# Fitting a nanobody to a charged surface on a Nocardioides protein

The chemical problem at this site is that charged and nonpolar groups sit side by side. Glutamates, an aspartate and an arginine share a stretch of helix and loop with alanine, valine and proline, so a binder has to cover the hydrocarbon without leaving the charges short of partners or water. The target is an unannotated protein from Nocardioides, possibly a single domain of it, and the binder is a 123-residue nanobody. All structures and binding outcomes here are computed predictions, and none comes from an experiment.

Target sequence: MDAAAIEEHLAGLEGVRMSTDGGRATWRVGGRLVARLEDTETLVVRCLSADRERFVAEDPDAFYVTPAVEAHDKVLVHLPKVDDDAVRRALTAAWERQKH

Starting nanobody: QVQLVESGGGLVQAGGSLRLSCAASGFIEVYFTIGWYRQAPGKEREFVAAILRDNGHVYYADSVKGRFTISRDNAKNTVYLQMNSLKPEDTAVYYCAVAWKQNEKRDNSNVYWGQGTQVTVSS

The two are predicted to dock like this:
């Protein structure tokens, strides 16, 4: 899954806007982070603790946590190994959370 | 180094039960998840069940909910998968895996896999 596929999914969600922050594609709703592409292989997704636990449990090769993001409501995605439908579910869940 | 040893596989009739064990050793105190995954011939490996270290939350694939139970024995560093009401479609090699919290450096060695144990369910 790549930046174009991420944009295609997020563009279909109400109120999502894309910008570039320091050259990194960033998607927000109401000014709140939904996702950010840290590099071509690494996506950060806004994610409640319980959702993060399930994503990592279901696919530990693709979903992961570092100390830098552990204290925040975020999960890291390794795009070369992720199932595209799992990313779409994670992005939709992030949007649902942040649209309020 | 982390070592994971699965046991308890075998041949069982449909409707039967098996209990898998995953004995973990090495630097396991800091794992994020430990779980069971399975791979049937010609298919992708799929998630079965997992337990989180910090809070003990458990997760199941929809296909096994109500039939399989994951548990752990912290004193023995062992995770179990109780498999009841087994079906022929449960036939697979079952793998135990540990996922670690990855540091700031990308390192795919943060997921450790066991060797697998064969489960065969005959009709």
């Amino acid at each position: 899954m790549d930046a174009a596929a991420i944009e295609e999914h997020l563009a279909g969600l109400e109120g999502v806007r894309m910008s570039t922050d320091g050259g990194r594609a960033t998607w927000r709703v109401g000014g709140r982070l939904v996702a950010r592409l840290e590099d071509t292989e690494t996506l950060v997704v806004r994610c409640l603790s319980a959702d993060r636990e399930r994503f990592v449990a279901e696919d530990p090769d693709a979903f992961y946590v570092t100390p830098a993001v552990e204290a925040h409501d975020k999960v890291l995605v390794h795009l070369p190994k992720v199932d595209d439908d799992a990313v779409r579910r994670a992005l939709t869940a992030a949007w649902e959370r942040q649209k309020h | 180094q982390v070592q994971l040893v699965e046991s308890g596989g075998g041949l069982v009739q449909a409707g039967g039960s098996l209990r898998l064990s995953c004995a973990a050793s090495g630097f396991i105190e800091v794992y994020f998840t430990i779980g069971w995954y399975r791979q049937a011939p010609g298919k992708e490996r799929e998630f079965v069940a997992a337990i989180l270290r910090d809070n003990g939350h458990v997760y199941y694939a929809d296909s096994v909910k109500g039939r399989f139970t994951i548990s752990r024995d912290n004193a023995k560093n062992t995770v179990y998968l109780q498999m009841n009401s087994l079906k022929p479609e449960d036939t697979a090699v079952y793998y135990c895996a540990v996922a670690w919290k990855q540091n700031e450096k990308r390192d795919n060695s943060n997921v450790y896999w066991g060797q697998g144990t064969q489960v065969t369910v005959s009709s």

Numbering runs sequentially along each chain and follows no antibody scheme. A script chooses the edits, all in the nanobody, and each candidate is built from and compared with the template, meaning the best design so far.

## 1. E104F

Binder Glu104, in CDR3, only grazes target Thr66. The predicted effect of E104F on binding is strongly unfavorable. The candidate has no reliable pose, and so slight a contact does not explain so large a loss.

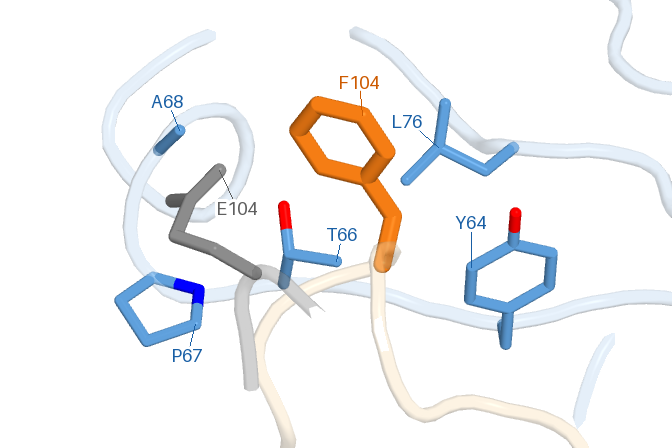
E104F laid onto the template's pose, with the old side chain gray, the new one orange, and target residues including Tyr64, Thr66 and Pro67 blue. The close-ups each come from a single predicted structure, whose polar contacts are dashed; the text follows the consensus of the predictions, so the two can differ.

## 2. R106E

This edit reverses the charge of binder Arg106, a CDR3 residue that brushes target Tyr64 and His78. In the prediction, R106E seems to hurt binding badly. No dependable complex emerges, perhaps because the acidic site repels a more negative CDR3.

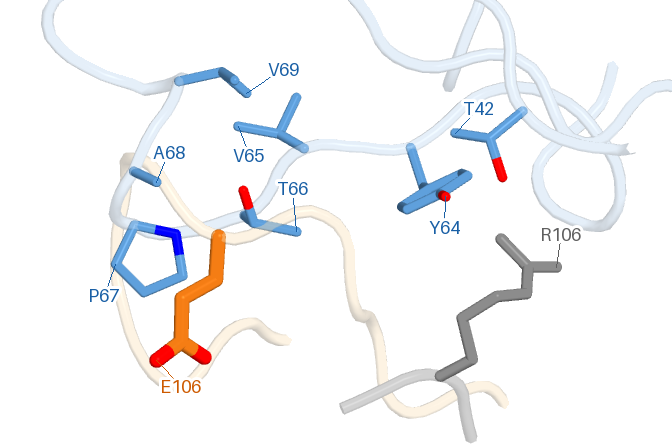
R106E laid onto the template's pose, with target Tyr64, Val65 and Thr66.

## 3. Y59H

Binder Tyr59, in CDR2, hydrogen-bonds to target Glu53 and lies against both Glu53 and Arg54. The Y59H variant looks like a much worse binder than the template in the model. Its placement is uncertain, but the shorter histidine probably cannot reproduce the tyrosine's packing and the reach of its hydroxyl together.

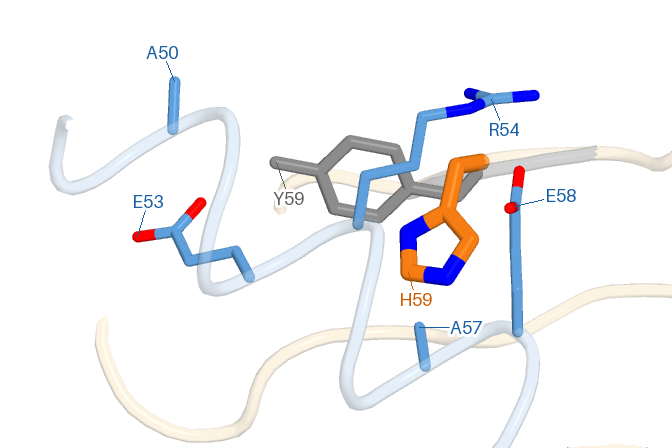
Y59H overlaid on the template's pose, with target Glu53, Arg54 and Ala57.

## 4. Y59W

The same binder tyrosine, resting on target Glu53 and Arg54, now becomes tryptophan. The binder bearing Y59W is predicted to underperform the template by a wide margin. It finds no convincing orientation. Since a smaller and a larger ring both fail, the position appears to need more than aromaticity.

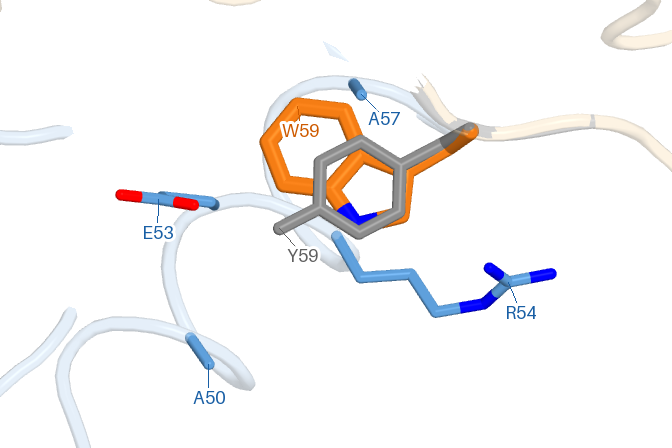
Y59W overlaid on the template's pose, with target Ala50, Glu53, Arg54 and Ala57.

## 5. F32M

Binder Phe32, in CDR1, covers target Val56 and Val65. With F32M, computed binding falls far short of the template's. The new contacts cannot be read with confidence. Methionine is hydrophobic but flexible, and the valines may be better served by a broad, rigid ring.

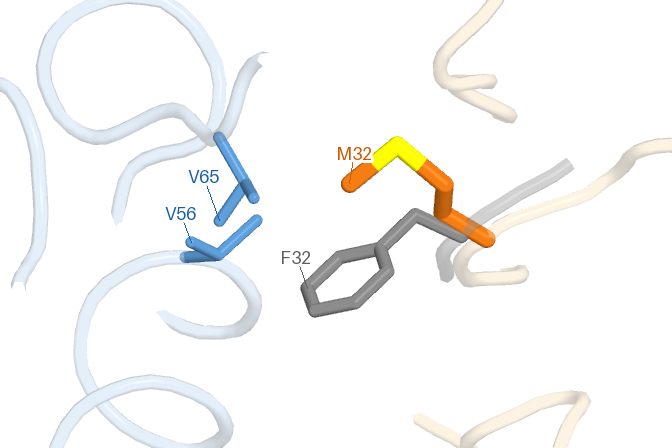
F32M laid onto the template's pose, with target Val56 and Val65.

## 6. Y31L, E104D and S109D

Binder Tyr31 in CDR1 and Ser109 in CDR3 have no persistent target contact, while binder Glu104 skims target Thr66. For predicted binding, the combination is highly unfavorable. The model does not settle on a complex. Extra negative charge could contribute, but the contacts single out none of the edits.

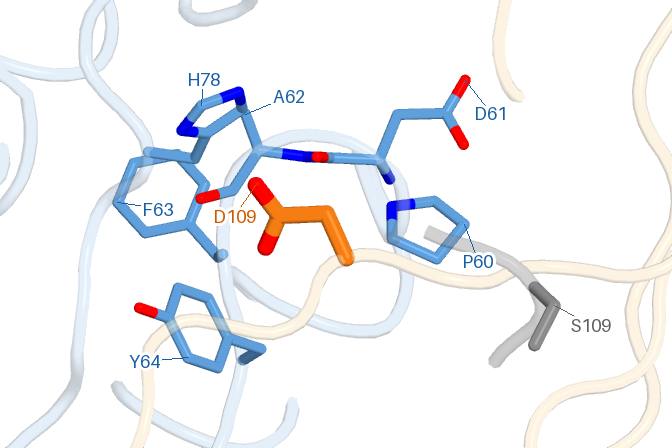
S109D laid onto the template's pose, with target Pro60, Asp61, Tyr64 and His78.

## 7. K101E

Binder Lys101, in CDR3, lies along target Glu70 and forms a salt bridge with it. K101E seems to do severe harm to modelled binding. Although there is no trustworthy pose, the likely reason is direct: an attractive ion pair becomes a meeting of carboxylates.

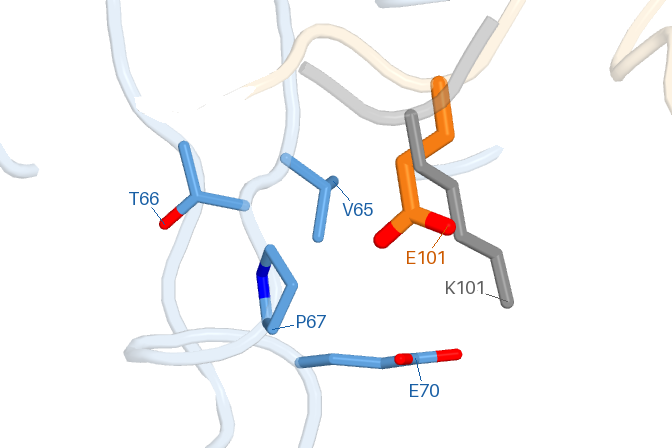
K101E with target Val65, Thr66, Pro67 and Glu70.

## 8. L52S, K101W and V111F

Binder Leu52 in CDR2 touches target Glu53. In CDR3, Lys101 pairs with target Glu70 and Val111 sits on target Pro60. This variant looks like a worse binder than the template in the prediction.

Binder Ser52 hydrogen-bonds to target Glu53, Trp101 lies against target Arg52, Val65 and Glu70, and Phe111 stays on target Pro60, joined by binder Ala99. However, the salt bridge is gone, as are binder Ala50's contact with target Ala57 and binder Asn55's hydrogen bond to target Glu53. Those losses apparently outweigh the gains, even though binder Asp54 no longer sits near the like charge of target Glu70. No one edit can be blamed.

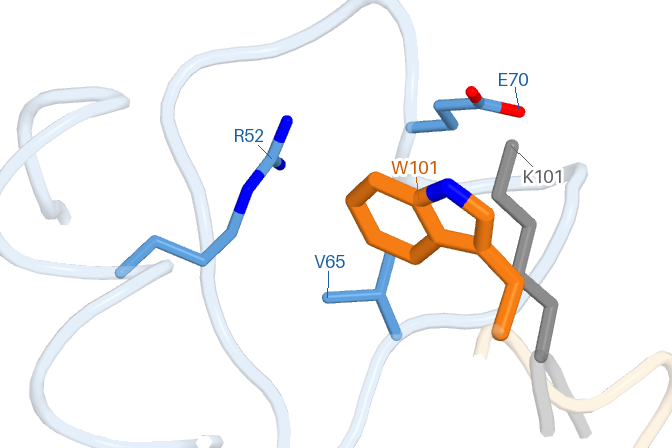
K101W with target Arg52, Val65 and Glu70.

## 9. Y59R

Arginine replaces binder Tyr59, which bonds to target Glu53 and leans on target Arg54. The binder bearing Y59R is expected to underperform the template greatly. Its position on the target is unresolved. Arginine might pair with the glutamate, but it would also face another arginine, and like histidine and tryptophan it presumably misses the tyrosine's fit.

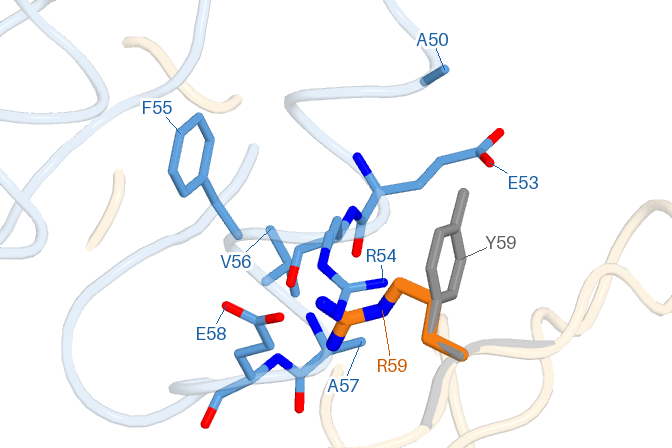
Y59R overlaid on the template's pose, with target Glu53, Arg54, Ala57 and Glu58.

## 10. T33V

Binder Thr33, in CDR1, rests against target Ala57. The binder with T33V is predicted to outbind the template, and it becomes the new template.

Valine keeps the same contact and nearly the same shape, with a methyl in place of the hydroxyl. That plausibly suits an alanine side chain, which offers no hydrogen bond. The gain comes even though binder Gln102 loses its contact with target Tyr64 and its backbone hydrogen bond to target Val65.

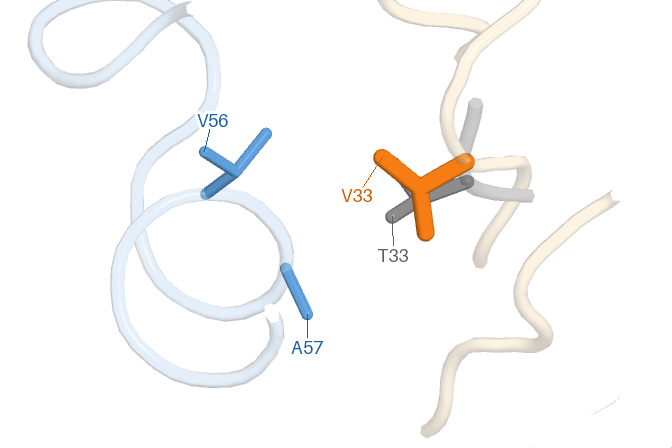
T33V with target Val56 and Ala57.

## 11. F32Y, W100R and N110G

In this template, binder Phe32 contacts target Glu53, Val56, Val65 and Glu70. In CDR3, Trp100 just reaches target Val65 and Asn110 lies against target Tyr64. The computed effect of these edits on binding is very unfavorable. No clear pose remains. Added polarity near the valines or a loop loosened by glycine could be responsible, but the effects cannot be separated.

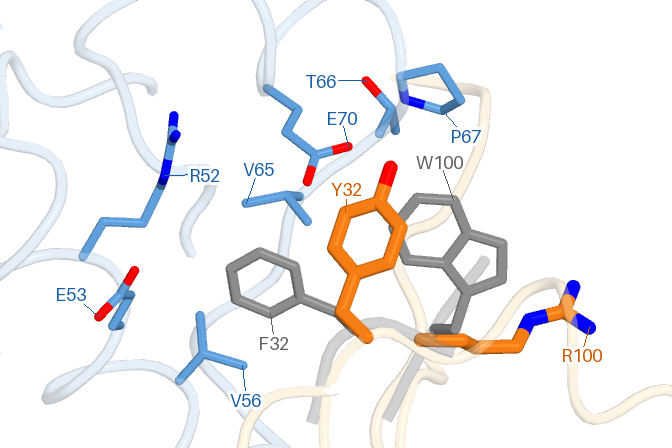
F32Y and W100R laid onto the template's pose, with target Glu53, Val56, Val65 and Glu70.

## 12. A50V

Binder Ala50, in CDR2, meets target Ala57. A50V seems to hurt predicted binding a great deal. Valine still touches the same alanine, so the contacts alone do not account for the drop. One reasonable inference is that the surfaces approach too closely here for a branched side chain.

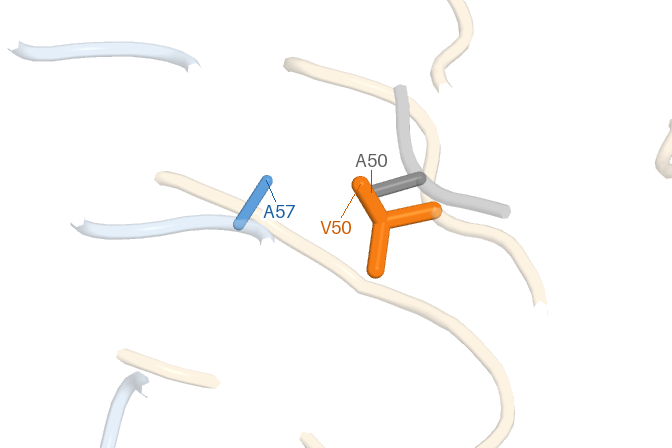
A50V with target Ala57.

## 13. F32L, V33I and V111T

Binder Phe32 spans target Glu53, Val56, Val65 and Glu70, binder Val33 meets target Ala57, and binder Val111 touches target Pro60 and Asp61. As modelled, this variant looks like a far poorer binder than the template. It cannot be placed reliably. Losing the ring at position 32 would echo F32M, though extra bulk at 33 or a hydroxyl at 111 may also matter.

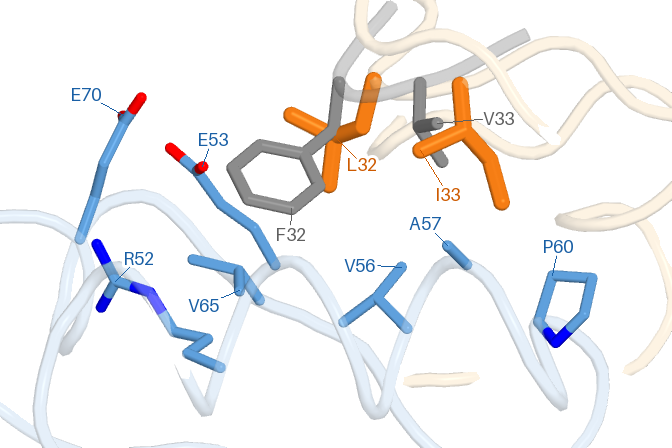
F32L and V33I with target Glu53, Val56, Ala57 and Val65.

## 14. N110E

Binder Asn110 sits against target Tyr64. The binder bearing N110E falls far behind the template in predicted binding. Its pose is poorly defined. Repulsion from nearby target Asp61 is possible, as is loss of a local fit that asparagine provides, which would also agree with the candidate containing N110G.

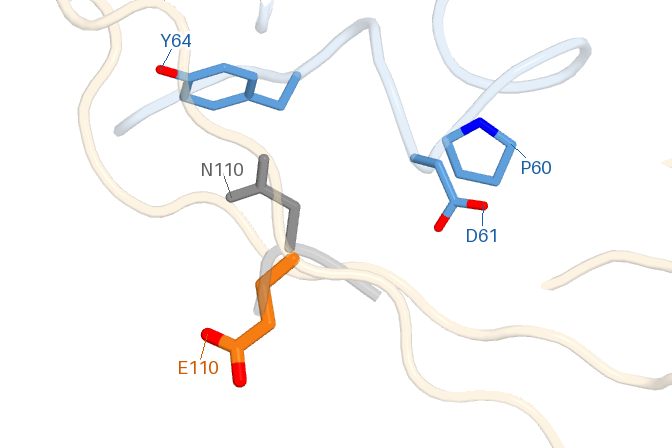
N110E overlaid on the template's pose, with target Pro60, Asp61 and Tyr64.

## 15. F32W, L52F and N103Y

Binder Phe32 lies among target Glu53, Val56, Val65 and Glu70, binder Leu52 touches target Glu53, and Asn103 in CDR3 grazes target Pro67. The binder with these edits is computed to outbind the template, and all three carry forward alongside T33V.

Binder Trp32 confines its contacts to target Val56 and Val65, Phe52 reaches target Ala57 as well as Glu53, and Tyr103 still only brushes target Pro67. Binder Val33 loses touch with target Ala57, and binder Asp54 is no longer close to target Glu70. Better coverage by larger rings and less repulsion are plausible reasons, but the credit belongs to the set.

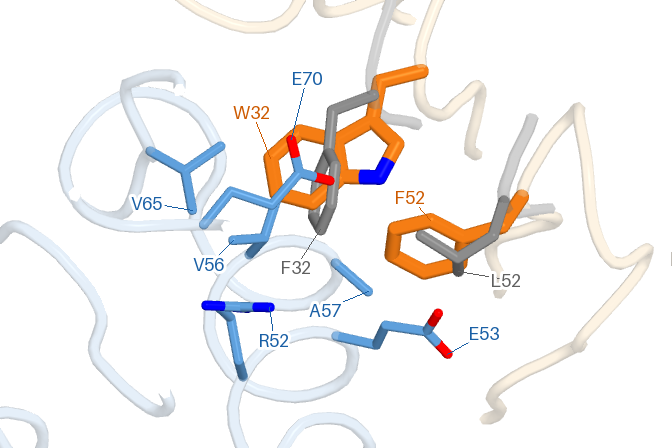
F32W and L52F with target Glu53, Val56, Ala57 and Val65.

## 16. F52S, H57S and K105P

In CDR2, binder Phe52 covers target Glu53 and Ala57, and binder His57 hydrogen-bonds to that glutamate. Lys105 in CDR3 has no lasting target contact. For binding, the prediction is strongly unfavorable. No well-defined complex results. The serines may leave the glutamate poorly held, while proline removes a positive charge and could distort CDR3.

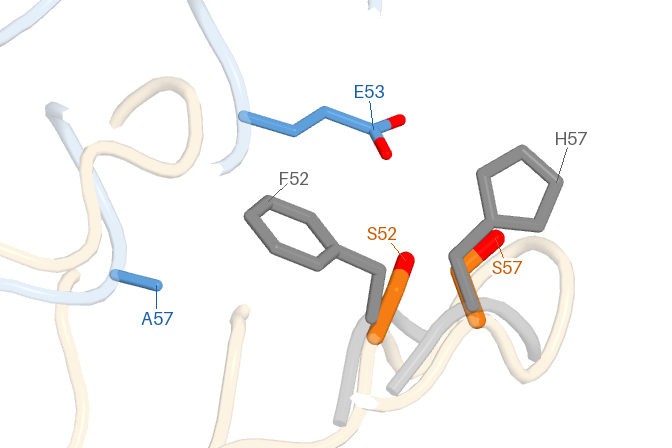
F52S and H57S laid onto the template's pose, with target Glu53 and Ala57.

## 17. F52I

Here binder Phe52, lying across target Glu53 and Ala57, is changed alone. F52I seems to hurt modelled binding, so the template stands. Isoleucine keeps the contact with target Glu53 but misses Ala57, which binder Val33 touches again. This suggests that a flat ring covers the helix better than a branched chain, although it does not show how much L52F contributes to candidate 15.

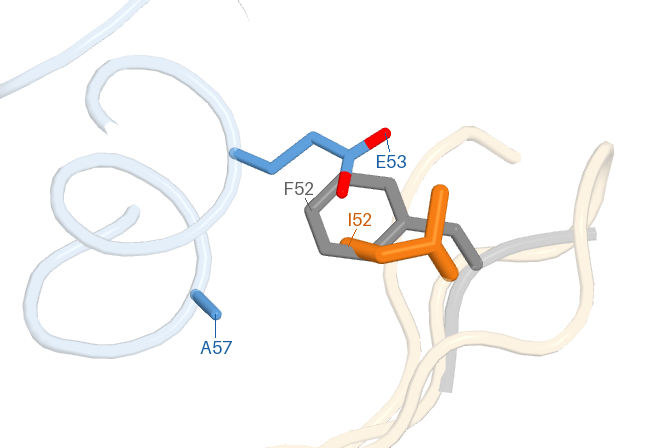
F52I with target Glu53 and Ala57.

## What this target wants from a binder

The best design is candidate 15, which carries F32W, T33V, L52F and N103Y. It is predicted to bind far better than the starting nanobody, with moderate confidence in the modelled interface.

Final nanobody: QVQLVESGGGLVQAGGSLRLSCAASGFIEVYWVIGWYRQAPGKEREFVAAIFRDNGHVYYADSVKGRFTISRDNAKNTVYLQMNSLKPEDTAVYYCAVAWKQYEKRDNSNVYWGQGTQVTVSS

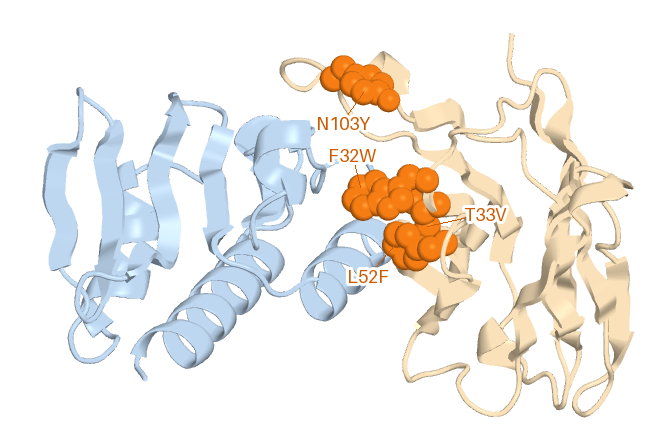
The whole final complex, with the target pale blue, the binder pale orange, and side chains that differ from the start as orange spheres.

The predictions favor close nonpolar coverage of target Val56, Ala57 and Val65. On the binder, that means an aromatic ring at 32, tryptophan in the best design, with phenylalanine at 52, valine over threonine at 33, and a small alanine at 50. Around target Glu53 they favor keeping the hydrogen bonds from binder Asn55, His57 and Tyr59, and none of the substitutes tried can replace that tyrosine.

In CDR3, they favor a positive Lys101 opposite target Glu70. The final model also has binder Gln102 again bonded to the backbone of target Val65, binder Arg106 against target Tyr64 and His78, and binder Asn108 bonded to target Lys81. The framework contributes too, though no edit tests it: Tyr37 and Phe47 meet target Ala57, while Arg45 and Trp113 engage target Asp61.

The predictions argue against adding negative charge to CDR3, enlarging binder Ala50, or trading the rings at binder positions 32 and 52 for nonaromatic side chains. They also counsel care with lightly contacting loop residues such as binder Glu104, where a single edit can be very costly.